Student: How does a binder grip a surface where greasy isoleucines and valines lie among charged and polar side chains?

Tutor: It has to cover the nonpolar patches while finding partners for the polar groups. Here the target is a maltose/galactoside acetyltransferase domain-containing protein from Bacteroidales, and the binder is a nanobody. All structures and binding effects are computed, not measured, and may be mistaken.

Student: These are the sequences, numbered sequentially rather than by an antibody scheme.

Target: MERKQMINELIIFSMRIKSYLFRHLNKLKFILLGVKLGKKPLIYNKVYLKVGRNSSIIIGDNFVFTSGNAVNPLCRNLYGCIATMPNARIQIGNNVGLSSTCIWAYKSIIIGNHVLIGGDVMLIDSDAHSLNSWDRRNSERDRENRKSEGIVIGNDVLIGTKSIILKGVHIGDRVIVGAGSVVTQDVENDCIVAGNPAKVIRKI

Starting nanobody: QVQLQESGGGLVQAGGSLRLSCAASGSISSKSAMGWYRQAPGKQREFVAISLGSGALLAGSVKGRFTISRDNAKNTVYLQMNSLEPEDTAVYYCNVLTKKDDYWGQGTQVTVSA

Structure prediction before any mutation:
Amino acid sequence: MERKQMINELIIFSMRIKSYLFRHLNKLKFILLGVKLGKKPLIYNKVYLKVGRNSSIIIGDNFVFTSGNAVNPLCRNLYGCIATMPNARIQIGNNVGLSSTCIWAYKSIIIGNHVLIGGDVMLIDSDAHSLNSWDRRNSERDRENRKSEGIVIGNDVLIGTKSIILKGVHIGDRVIVGAGSVVTQDVENDCIVAGNPAKVIRKI
Amino acid sequence: QVQLQESGGGLVQAGGSLRLSCAASGSISSKSAMGWYRQAPGKQREFVAISLGSGALLAGSVKGRFTISRDNAKNTVYLQMNSLEPEDTAVYYCNVLTKKDDYWGQGTQVTVSA
């Protein structure tokens, strides 16, 4: 056995041990913070989890979340994050895969079944700030006047790396979002969209 | 403004079946999520099932026993509950998520006797 092959096998073995430990620690962390987690979750490496008061996070079966440290190459050095503001809801179906994804719900973000989300995608259902410049000069008015509208992502959706899904967007079933897109409007079933703002490129 | 009307609750013996219906008044998108939650006395409201597009998600405790279906032409979601157990006893609430807000029905009582 060549020295190169032996070193490679030791590296792979070390990675398997680390993966095993993280998967168990992440599962425990999610449960302890009140996330309803389905069967066979695989949550790799460090992920940020922030659960607001009176909020809920529900995740279906066979959830895969890769995060940071190039766990896959598109994770790069960015850790994934799932966060709810008070009274918010995140609901993720079965067989969903995330890669250093940021999901920040002010109201609600719902993801269907068999959804794959590429590296460094952001889902945020709020402007986070008022669109009125005078409101933004006062922290209370800014907070009171920011707009939030729920996001819905259908089934069998593929979201390309570095895309941003903005408030109020409803994406239908079997949609493909091209990498680097900013989705600002609803997308009908069976479409490919891309760009900023994302537009329909073709129907499938 | 959306109003939700649930129906189909009642008393049933363990092993029995019930079908809940929830009709939404007003305009809702076919891409809106429609679903069911339940609340037993002294417990927090918990997720049961949601219909989204052509797919569904069910809570682990009801998977295999409950099914959810939807008639978009009637703006109605159905929960078929089979093999009912006493632990399924609760008030069942319809939920519709629109872009602007969540809407909740008044609830329908389901009671499963041993």

What does Ser54→Glu do in the nanobody's CDR2?

Tutor: It is predicted to be beneficial. Serine hydrogen-bonds to the target's Asp173 through both backbone and side chain. Glutamate keeps the backbone bond and adds a salt bridge to neighbouring Arg174, which probably outweighs the repulsion from Asp173. This becomes the parent sequence, the one new designs build on and are compared with.

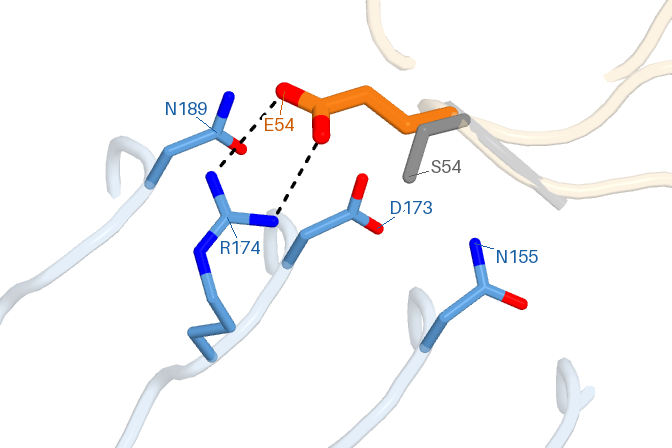
Ser54→Glu near the target's Asp173 and Arg174, with the old side chain gray, the new one orange and target residues blue. The close-ups each come from a single predicted structure, whose polar contacts are dashed; a bond that most other predictions lack is treated as absent in the text.

Student: And Leu52→Val, in the same loop?

Tutor: The prediction is neutral, so the parent stays. Valine loses leucine's contacts with the target's Val152 and Gly154 but keeps the backbone hydrogen bond to Asn155, which may matter more.

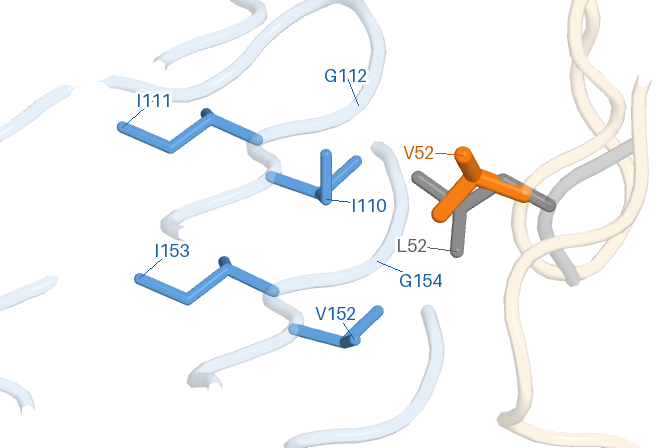
Leu52→Val beside the target's Val152 and Gly154.

Student: What about Ile50→Val with Ala56→Leu?

Tutor: That CDR2 pair is predicted to be deleterious. The shorter valine only grazes the target's Gln91, which also loses contact with the nanobody's Phe47. Leucine merely keeps alanine's backbone bond to the target's Asn113. Looser packing is plausible, but either swap could be responsible.

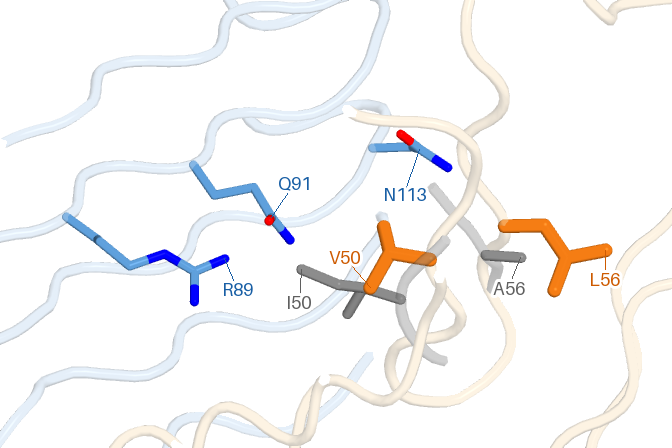
Ile50→Val and Ala56→Leu with the target's Arg89, Gln91 and Asn113.

Student: How does Gly55→Gln fare alongside Leu97→Tyr in CDR3?

Tutor: A strongly deleterious effect is predicted. Glutamine adds hydrogen bonds to the target's Asn113 and Asp156, where glycine only brushed Asn155. Tyrosine keeps leucine's contacts with the target's Ser108 and Ile110, bonds to Arg89 and leaves Val152. These contacts don't explain so large a drop.

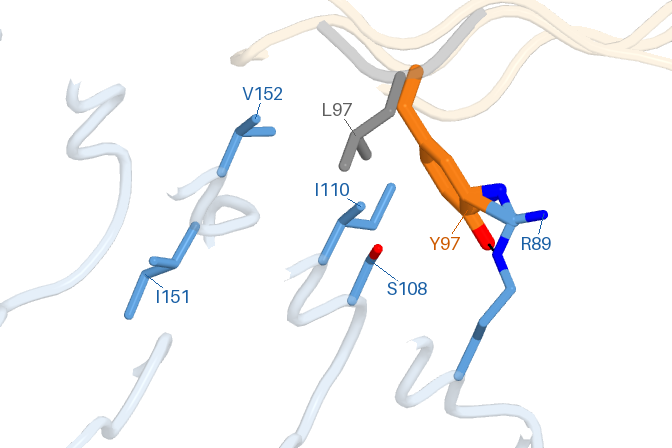
Leu97→Tyr among the target's Arg89, Ser108, Ile110 and Val152.

Student: Suppose Gly55→Asp is made alone?

Tutor: It is predicted to be neutral and isn't kept. Aspartate hydrogen-bonds to the target's Asn113 and rests against Asn155. Perhaps stripping water from its charge cancels the gain.

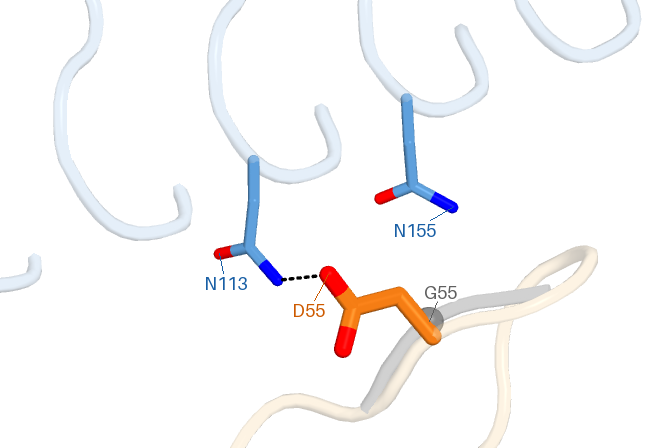
Gly55→Asp beside the target's Asn113 and Asn155.

Student: And Ala33→Pro in CDR1, with Leu97→Ala?

Tutor: This design is predicted to be beneficial and becomes the parent sequence. Ala33 hardly reached the target's Ile110, whereas proline lies against both Ile110 and Val152, the nonpolar patch that Leu97 gives up on shrinking. The nanobody's Lys99 also regains a backbone bond to the target's Gly150, lost when Glu54 arrived. Proline's ring seems to take over the patch, though neither swap can be credited alone.

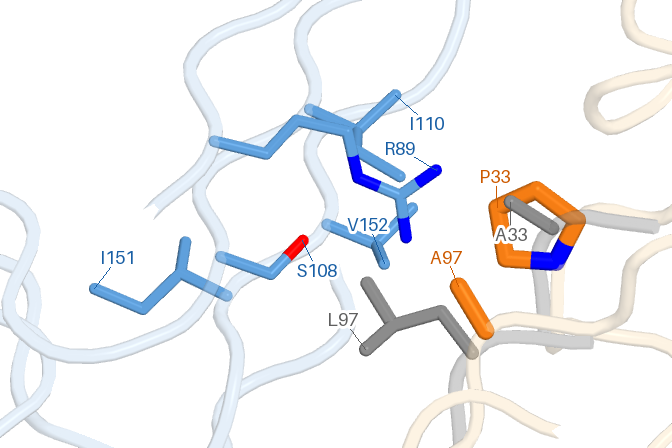
Ala33→Pro and Leu97→Ala near the target's Ile110 and Val152.

Student: What happens with Lys31→Trp in CDR1 and Glu54→Lys?

Tutor: They are predicted to be strongly deleterious. Tryptophan still touches the target's His170 and Glu188 but cannot replace lysine's salt bridge to Glu188. Lys54 loses the links to the target's Asp173 and Arg174, and the nanobody's residues 52 and 56 lose their backbone bonds. Removing two salt bridges together probably unsettles this edge of the interface.

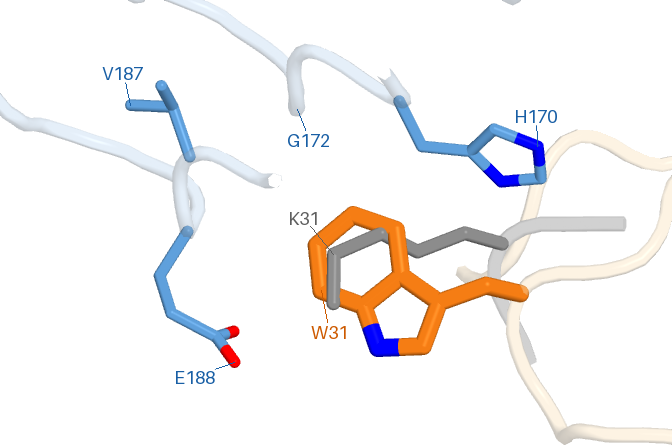
Lys31→Trp beside the target's His170 and Glu188.

Student: What does a single methyl group do, as in Gly53→Ala?

Tutor: Here it is predicted to be strongly deleterious. This CDR2 glycine skims the target's Asn155 and Asp173, while alanine makes no lasting contact. The nanobody's Leu52 loses its backbone bond to Asn155, and its Lys31 no longer lies against the target's His170 and Glu188. The loop may need a backbone shape that glycine adopts most easily.

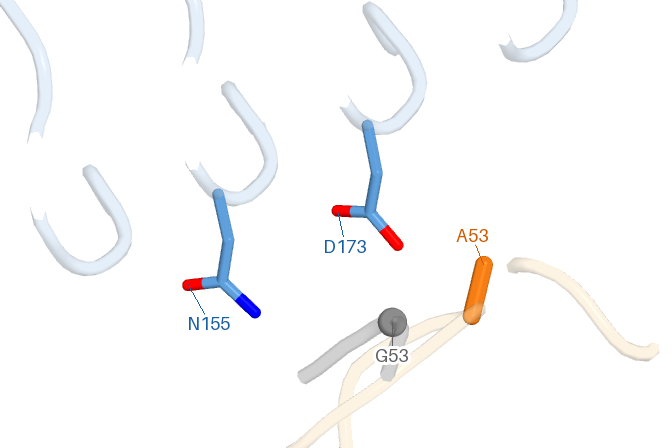
Gly53→Ala near the target's Asn155 and Asp173.

Student: And Gly53→Asn with Ala97→Ser?

Tutor: The prediction is again strongly deleterious. Asparagine hydrogen-bonds to the target's Asp173 and serine to its Arg89, both replacing faint contacts. Yet the nanobody's Lys31 loses the same packing as before. Losing glycine is the likelier cause, although serine may contribute.

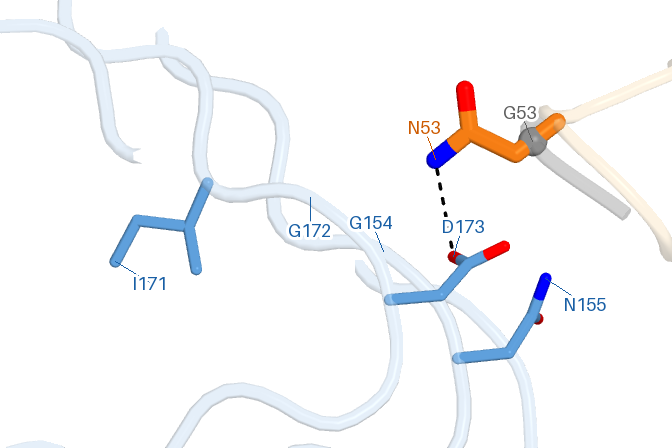
Gly53→Asn near the target's Asn155 and Asp173.

Student: How about Glu54→Ile with Ala56→Thr?

Tutor: Together they are predicted to be strongly deleterious. Isoleucine cannot pair with the target's Arg174, and the backbone bond to Asp173 goes too. Threonine retains alanine's backbone bond to the target's Asn113. A greasy side chain probably suits those charged neighbours poorly, but its effect isn't isolated.

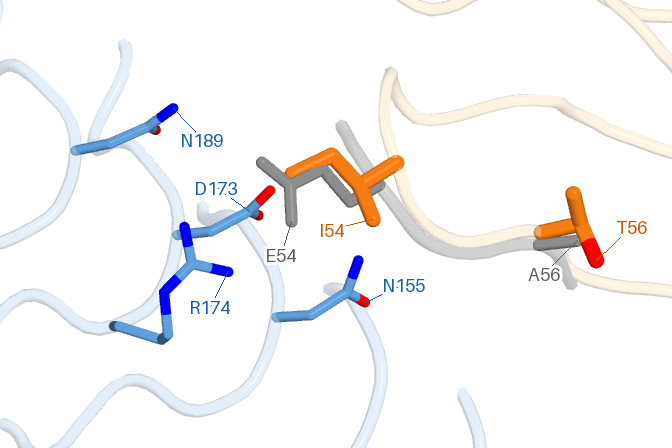
Glu54→Ile and Ala56→Thr, with the target's Asp173 and Arg174.

Student: What of Lys31→Leu plus Gly55→Ser?

Tutor: The predicted effect is deleterious. Leucine keeps contact with the target's His170 but gives up Glu188, salt bridge included. Serine bonds to the target's Asn113 and touches Asn155, much as aspartate did harmlessly, so suspicion falls on the missing lysine.

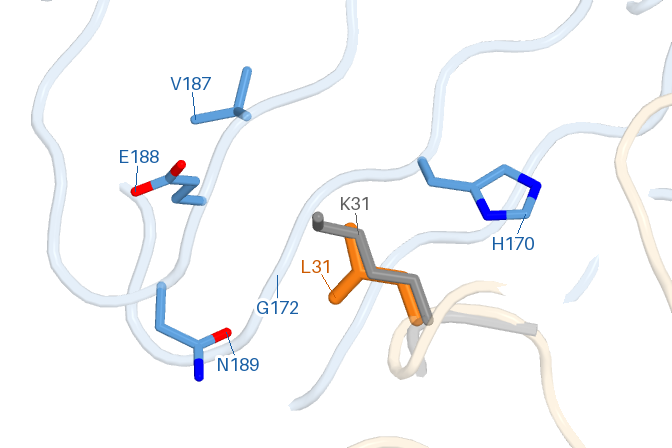
Lys31→Leu near the target's His170 and Glu188.

Student: And Gly55→Thr with Ala97→Val?

Tutor: That combination is predicted to be strongly deleterious. Threonine gains hydrogen bonds to the target's Asn113 and Asn155, and valine fits against Ile110 more closely than alanine. Elsewhere, the nanobody's Lys31, Ile50 and Lys99 lose contacts with the target's His170, Gln91 and Gly150, respectively. Either branched side chain might be nudging the nanobody out of position.

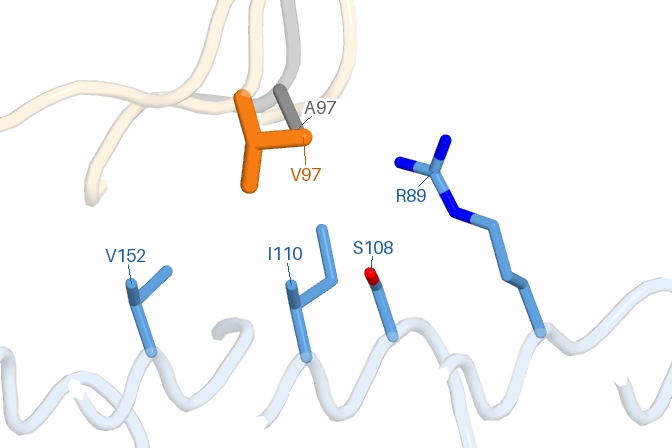
Ala97→Val near the target's Arg89 and Ile110.

Student: What does Gly53→Arg do?

Tutor: It is predicted to be strongly deleterious. Arginine reaches well beyond glycine, forming a salt bridge with the target's Glu188 and a hydrogen bond with Asn189. However, the nanobody's Leu52 and Glu54 lose their backbone bonds to the target's Asn155 and Asp173. Every replacement at 53 fares badly, suggesting that loop shape outweighs new side-chain contacts.

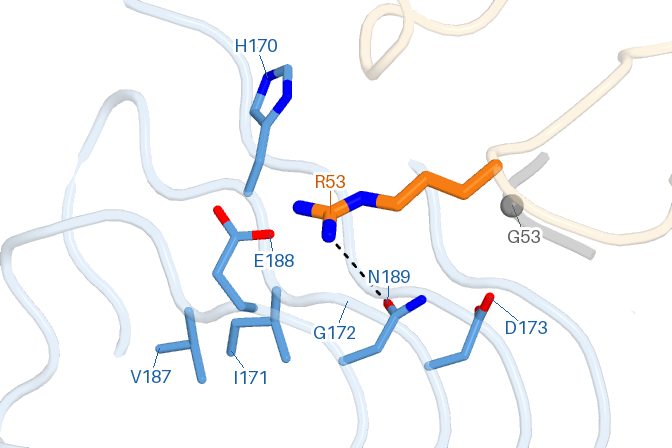
Gly53→Arg with the target's Gly172, Glu188 and Asn189.

Student: And Leu52→Ile with Leu57→Ile, both in CDR2?

Tutor: The pair is predicted to be beneficial, giving a new parent sequence. Leu52 has had no steady packing since the swaps at 33 and 97. Isoleucine settles against the target's Ile110 and Gly112 while keeping the backbone bond to Asn155. Ile57 stays on the target's Gly93 but leaves Gln91, as does the nanobody's Ile50. Better coverage of Ile110 may explain the gain, though the swaps aren't separated.

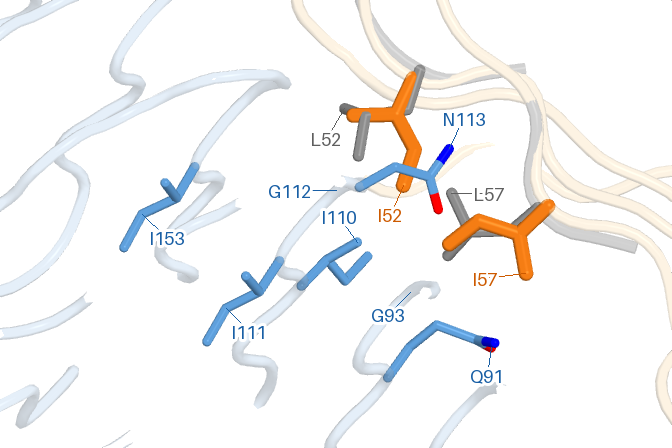
Leu52→Ile and Leu57→Ile with the target's Gln91, Gly93, Ile110 and Gly112.

Student: How does Gly55→Asp behave on this parent?

Tutor: It is predicted to be neutral, so glycine stays. Aspartate again bonds to the target's Asn113 and touches Asn155, and the nanobody's Glu54 gains a hydrogen bond to the target's Asn189, all without clear benefit.

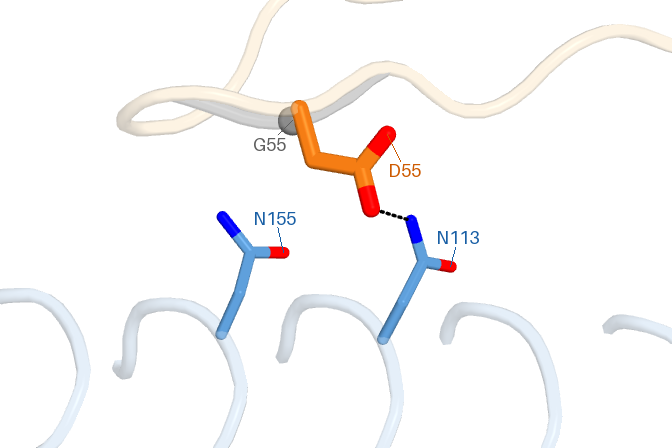
Gly55→Asp next to the target's Asn113 and Asn155.

Student: Which design is best overall?

Tutor: The one carrying Ala33→Pro, Leu52→Ile, Ser54→Glu, Leu57→Ile and Leu97→Ala. It is predicted to be far better than the start, and its interface is modelled with confidence.

Final nanobody: QVQLQESGGGLVQAGGSLRLSCAASGSISSKSPMGWYRQAPGKQREFVAISIGEGAILAGSVKGRFTISRDNAKNTVYLQMNSLEPEDTAVYYCNVATKKDDYWGQGTQVTVSA

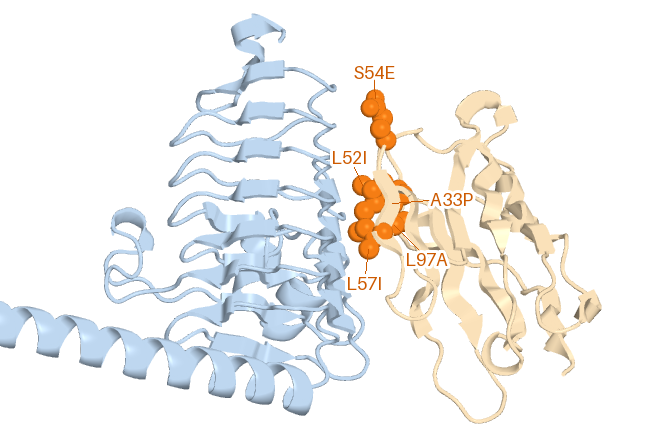
The final complex, with the target pale blue, the nanobody pale orange and side chains that differ from the start as orange spheres.

Student: So what does this target want from a binder?

Tutor: The predictions favor compact nonpolar side chains over its Ile110 and Val152, supplied by Pro33 and Ile52, with a small alanine at 97. Around that patch they favor matched charges: Glu54 for the target's Arg174, and Lys31 for its Glu188. They also favor Gly53, apparently to preserve CDR2's backbone bonds to the target's Asn155 and Asp173.

Other modelled supports are never varied. The nanobody's Tyr37, Asn95 and Asp102 engage the target's Arg89, and Phe47 covers its Ile58 and Gln91. Salt bridges join the nanobody's Lys63, Lys99, Lys100 and Asp101 to the target's Asp61, Asp186, Glu149 and Lys107, respectively.

The predictions argue against any side chain at 53 and, less directly, against giving up the charges at 31 and 54. Extra hydrogen bonds from 55 bring no predicted gain, so avoid adding contacts at the expense of those already holding the loops in place.